Mutating a minibinder against an ArnR1-like winged helix-turn-helix protein

The target was an ArnR1-like winged helix-turn-helix domain-containing protein from the TACK group.

Target sequence: MIFYLSVSPPERSLIIEVEGKSYELDWRRIAVLLALRWVRFNALPLARFQTIETDPGKLRALVEELKAMKLIEEFTVGRSSIIYLTEEGVKVAVKIENIARESRLLQEQLSSSGMNYKV

Starting binder sequence: QVRLEPLTPEERRRLRRFFRELFAEFAEEAAEEDGEEGREVREAMIRTAADLMDLFGNNAVSQ

Predicted starting complex, target first:
Amino acid sequence: MIFYLSVSPPERSLIIEVEGKSYELDWRRIAVLLALRWVRFNALPLARFQTIETDPGKLRALVEELKAMKLIEEFTVGRSSIIYLTEEGVKVAVKIENIARESRLLQEQLSSSGMNYKV
Amino acid sequence: QVRLEPLTPEERRRLRRFFRELFAEFAEEAAEEDGEEGREVREAMIRTAADLMDLFGNNAVSQ
Repeated sequence: MIFYLSVSPPERSLIIEVEGKSYELDWRRIAVLLALRWVRFNALPLARFQTIETDPGKLRALVEELKAMKLIEEFTVGRSSIIYLTEEGVKVAVKIENIARESRLLQEQLSSSGMNYKV
Repeated sequence: QVRLEPLTPEERRRLRRFFRELFAEFAEEAAEEDGEEGREVREAMIRTAADLMDLFGNNAVSQ
């Protein structure tokens, strides 16, 4: 007998639309794009992302997905791998920054109109 | 309007650690190139990281 087991929780993802194209990005992919957006030349060694995803195979899969979306590119020199944002990747990263800022402003409005924080 | 489920505590710790390490490296570069521009960029990164944490429901679920 064959059985199927689904144990994954719902994936926490944001759907980003830029110029009519939609991207579904989870927190790890978003962290990659924002980190690249914030650093000089929009580029970082791949090894810097091991904190976000410690499994090398899963990190590679994450990178390959972002490359397939054309949001990043990768070049390798010897044993070193560098990833960087494409022009489209920059647009998506900027959109994410805007969404995060808009979410904060909304929460501030709700807090000032009747703040009731419970820890 | 976009809604996201909160990150787990472990996910939040890893995300926070990742940005803290990134900020530390950037702060070293800014210190070497001392100037108001470096300070403004660092502050913008910190604010955006905080906004990202809030976007993923960092304990703001109670309204």

All structures and effects were computed from modelled interfaces, not measured.

The first variant carried F18V in binder helix 1. The starting design had no reliable placement on the target, so Phe18 had no assignable contacts. Predicted binding was reduced. The variant could not be placed either, leaving no structural explanation, and the starting design remained the current lead.

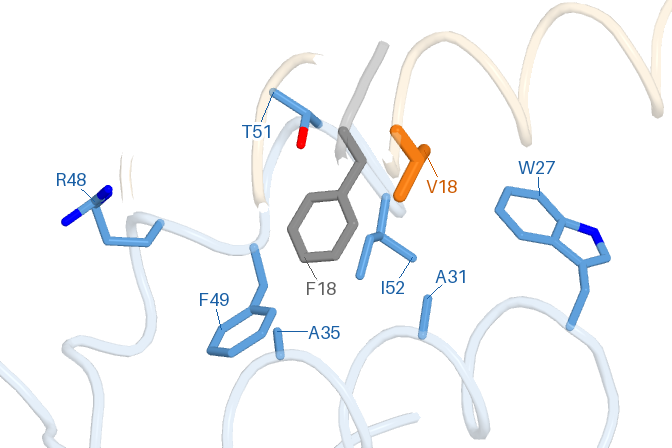
F18V, with the old side chain in gray, the new one in orange and target residues, including Ala31, Ala35 and Phe49, in blue. The close-ups each come from a single predicted structure, whose polar contacts are dashed; the text follows the consensus of the predictions, so the two can differ.

L55F changed Leu55 in binder helix 2, whose contacts were likewise unknown. Predicted binding was essentially unchanged. The larger aromatic side chain left the binding mode unresolved and was not kept.

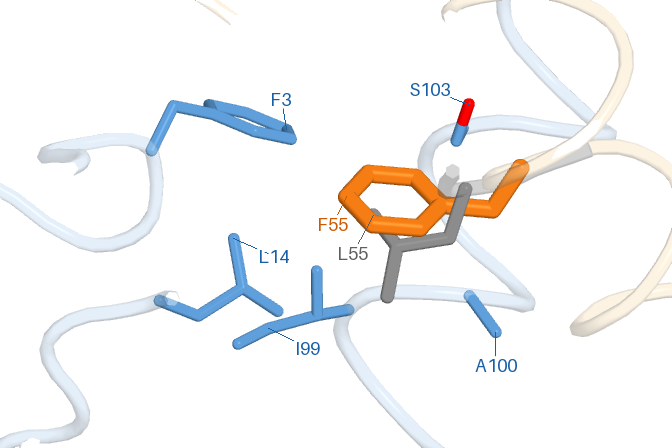
L55F, shown with target Phe3, Leu14, Ile99, Ala100 and Ser103.

M45H replaced Met45, another helix 2 residue with no assignable partner. The mutation was predicted to stabilize the complex, and this variant became the current lead. The binder now took a defined position, with its His45 against target Trp38. A flat, fairly rigid imidazole may have fitted the indole better than flexible methionine did.

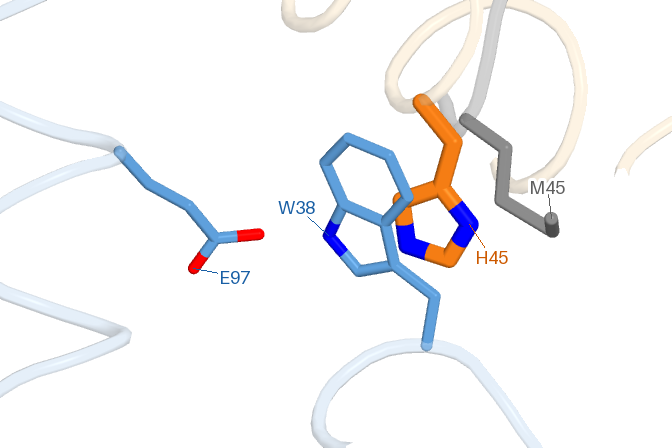
M45H, shown with target Trp38 and Glu97.

V2Y and A49Q were made together. Binder Val2, in the N-terminal loop, had grazed target Leu14, Ile99 and Ser103, while Ala49 in helix 2 had rested on target Trp38. The pair reduced predicted binding and was dropped. The binder's placement became uncertain. Either larger side chain could have crowded the interface, but their effects were not separated.

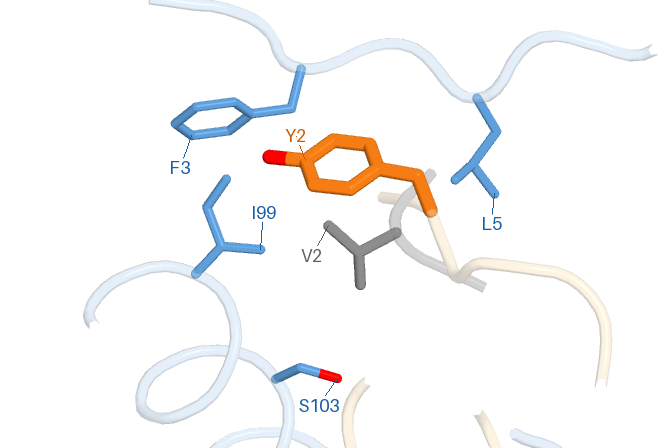
V2Y, shown with target Phe3, Leu5, Ile99 and Ser103.

The next variant combined F18V with L55A. In the current lead, binder Phe18 sat among target Ala31, Ala35, Phe49, Thr51 and Ile52, and binder Leu55 touched target Leu14. Predicted binding was greatly reduced. No dependable arrangement remained, plausibly because hydrophobic bulk had been removed from both helices at once.

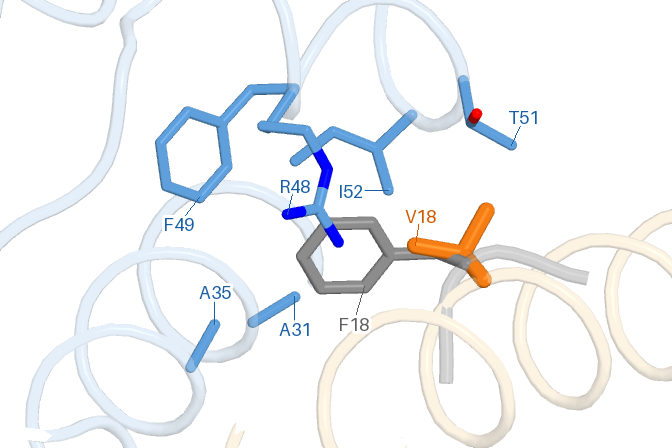
F18V, overlaid on the earlier design's pose, with target Ala31, Ala35, Phe49, Thr51 and Ile52.

L7Y altered the binder's N-terminal loop, where Leu7 lay against target Arg12 and Trp27. It was predicted to destabilize the complex severely. Contacts for the tyrosine could not be established, but its long, rigid ring may have been a poor match for a space that accommodated leucine.

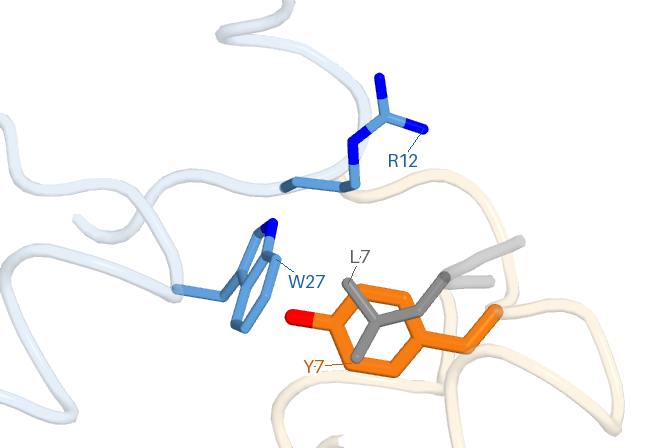
L7Y, overlaid on the earlier design's pose, with target Arg12 and Trp27.

L7P was then paired with L55Y, changing the binder leucines that met target Arg12 and Trp27, and target Leu14, respectively. Predicted binding was reduced, so neither was kept. The binder shifted: its Pro7 still touched target Trp27, and its Tyr55 only brushed target Leu5 and Leu14. Binder Glu11 switched its salt bridge from target Arg12 to Arg28, and binder Arg14 replaced Arg17 against target Thr51. Binder Leu4 gained target Asp26, while binder Phe18 lost target Ala31. Either proline's restricted backbone or tyrosine's bulk could have caused this rearrangement.

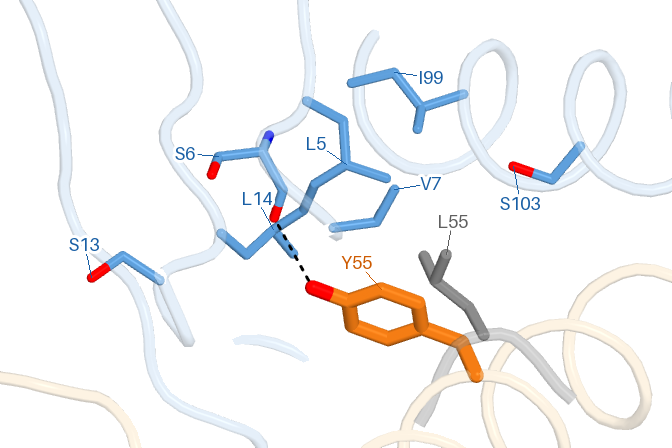
L55Y, shown with target residues including Leu5, Leu14 and Ile99.

L4F and D51E came next. Leu4 in the binder's loop had contacted target Ser13 and Leu14. Asp51 in helix 2 had lain against target Ala100 and Arg104, forming a salt bridge with the arginine. Together the mutations were predicted to destabilize the complex. The variant had no clear binding mode. Since hydrophobicity and charge were preserved, size or shape probably mattered at one or both sites.

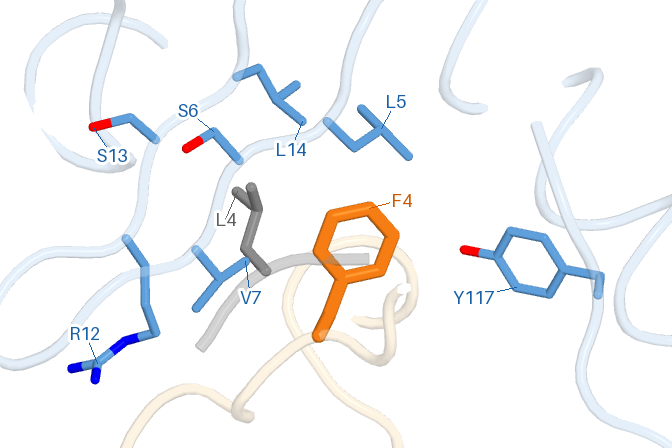
L4F, shown with target residues including Arg12, Ser13 and Leu14.

Another variant carried E21R and D54L. Glu21 in binder helix 1 had hydrogen-bonded to target Thr51, whereas Asp54 in helix 2 had no consistent partner. Predicted binding was reduced, and the binder could no longer be placed reliably. Losing the hydrogen bond may have contributed, as may making the binder more positive against an arginine-rich surface.

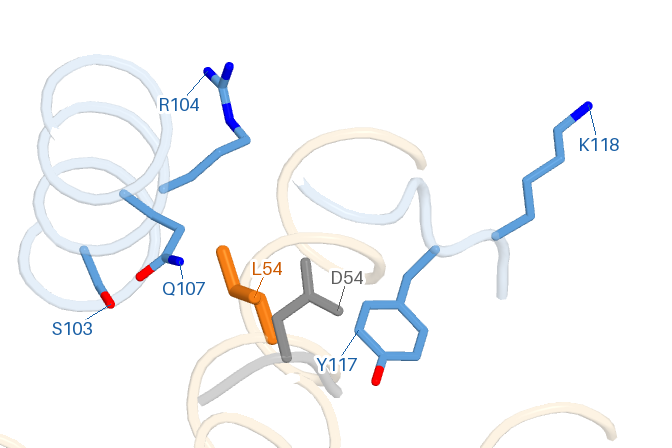
D54L, shown with target residues including Ser103, Arg104 and Gln107.

L4R changed only binder Leu4, the neighbor of target Ser13 and Leu14. The result was reduced predicted binding, with no settled position for the binder. A long, charged side chain probably suited this partly nonpolar site poorly. A preference for leucine's shape would also fit the earlier variant containing L4F.

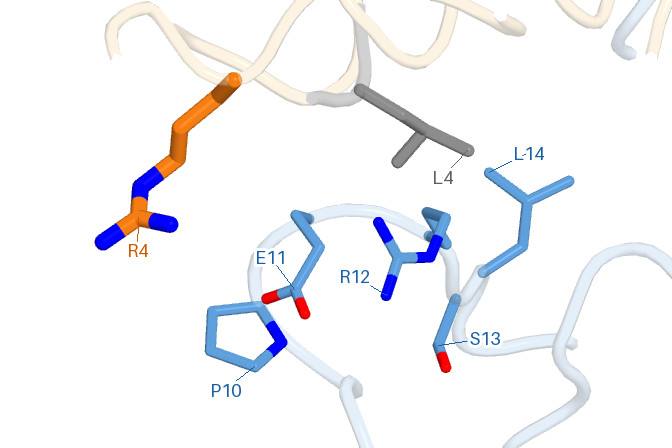
L4R, overlaid on the earlier design's pose, with target Pro10 through Leu14.

L7V shortened the binder side chain lying against target Arg12 and Trp27. This mutation was predicted to destabilize the complex. The new contacts were uncertain, but valine may have lacked the necessary reach. Taken with the larger loss from tyrosine, this suggested that position 7 depended on fit as well as hydrophobicity.

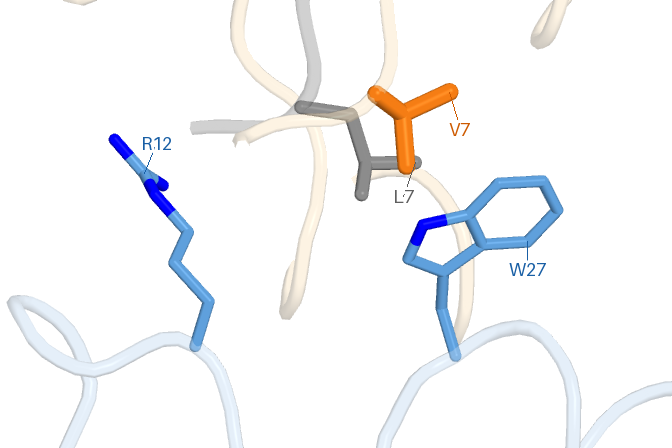
L7V, shown with target Arg12 and Trp27.

F18V was next made alone in the current lead, removing the binder ring nestled among target Ala31, Ala35, Phe49, Thr51 and Ile52. Predicted binding was sharply reduced, and the defined pose was lost. F18V was thus sufficient for a large loss without L55A, probably because valine could not fill this mostly hydrophobic pocket.

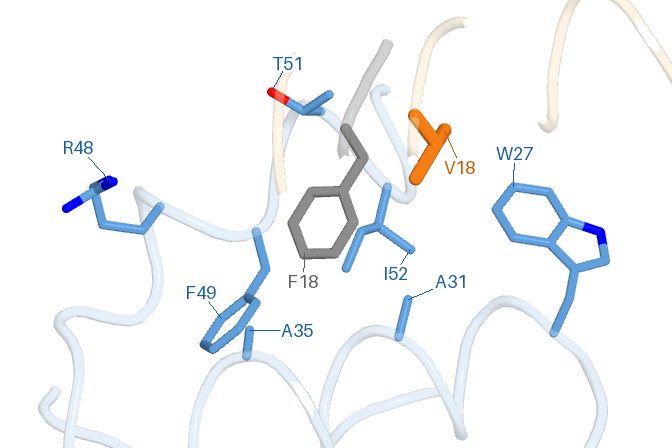
F18V, shown with target residues including Ala31, Ala35, Phe49, Thr51 and Ile52.

F56W enlarged Phe56 in the binder's C-terminal loop, which had touched target Arg12, Trp27 and Ile30. Predicted binding was greatly improved, and the variant, carrying M45H and F56W, became the current lead. Binder Trp56 stayed against target Trp27 and Ile30 and formed a hydrogen bond to the backbone of target Arg12. The indole offers an NH donor that phenylalanine lacks, which likely helped secure the loop while preserving aromatic packing. Elsewhere, binder Leu4 gained contact with target Glu11 and binder Leu52 with target Leu34, although the salt bridge from binder Glu33 to target Arg40 disappeared.

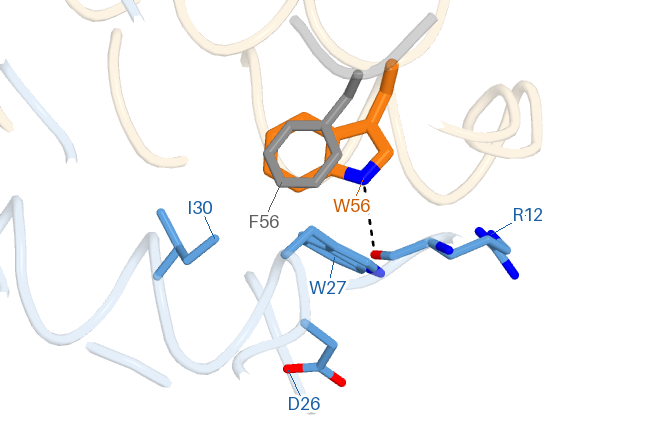
F56W, shown with target Arg12, Asp26, Trp27 and Ile30.

E5I replaced binder Glu5, a loop residue that leaned on target Arg12 and shared a backbone-to-backbone hydrogen bond with target Glu11. It was predicted to destabilize the complex and was not kept. Isoleucine still touched target Arg12, and the bridge from binder Glu33 to target Arg40 returned. However, target Glu11 lost both the hydrogen bond and its contact with binder Leu4. The beta-branched side chain may have drawn the loop's backbone out of alignment.

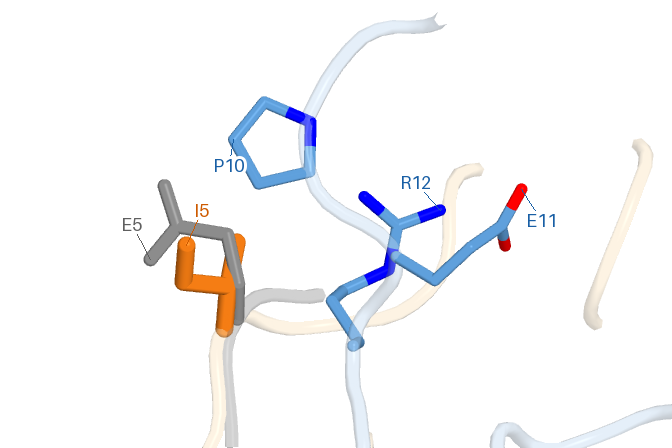
E5I, shown with target Pro10, Glu11 and Arg12.

Q1H changed the binder's first residue, which rested on target Leu106. Predicted binding stayed about the same, and the current lead was retained. Histidine made the same contact, suggesting that this terminal site distinguished little between the two side chains.

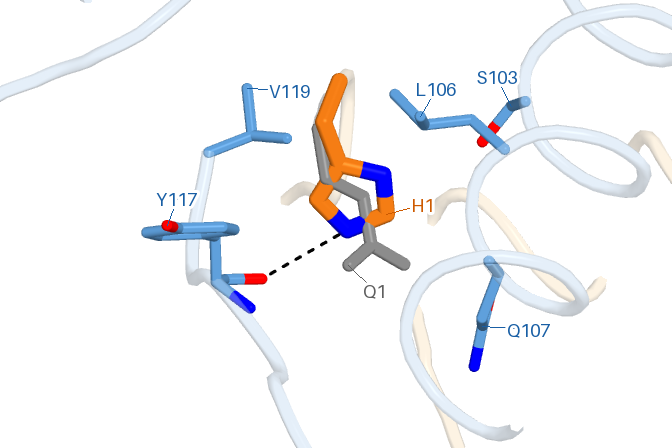
Q1H, shown with target residues including Ser103, Leu106 and Gln107.

F26L and L52V were introduced together. Phe26 in binder helix 1 had pressed against target Trp38 and Val39, and Leu52 in helix 2 against target Ile30 and Leu34. The pair was predicted to stabilize the complex and was carried forward. Binder Leu26 only skimmed the same partners, binder Val52 retained just target Leu34, and binder Glu11 gained a hydrogen bond to target Trp27. The lighter packing did not itself explain the gain. Smaller side chains may have let the helices settle more favorably, but neither mutation could be credited alone.

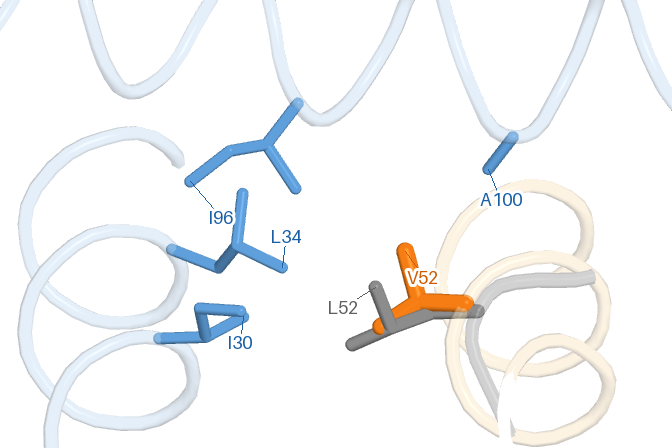
L52V, shown with target Ile30, Leu34, Ile96 and Ala100.

This variant was the best overall, carrying F26L, M45H, L52V and F56W. Its predicted binding was greatly improved over the start, and its interface was modelled with confidence.

Final binder sequence: QVRLEPLTPEERRRLRRFFRELFAELAEEAAEEDGEEGREVREAHIRTAADVMDLWGNNAVSQ

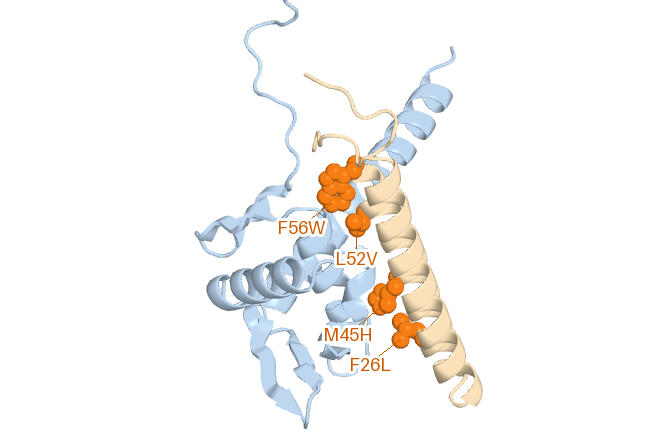
The whole final complex, with the target in pale blue, the binder in pale orange and the side chains that differ from the start as orange spheres.

Overall, the predictions favored a binder that covered the target's hydrophobic helical surface with well-fitted rings. The best-supported choices were binder Phe18 in the pocket around target Ala31, Ala35 and Phe49, binder Trp56 against target Trp27 and Ile30, and binder His45 against target Trp38. In the final model, the last two combined packing with hydrogen bonding. Binder Phe19, Phe23, Thr48 and Ala49 also surrounded target Trp38, and the smaller Leu26 and Val52 were favored as a pair.

In the binder's N-terminal loop, the predictions favored leucine at positions 4 and 7, and Glu5 with its backbone bonded to target Glu11. Acidic binder residues Glu11, Glu25, Glu33 and Asp51 paired with target Arg12, Arg48, Arg40 and Arg104, respectively, though none was mutated alone. The predictions argued against shrinking binder Phe18 to valine, replacing Leu7 with a shorter or aromatic side chain, and placing arginine at position 4 or isoleucine at position 5.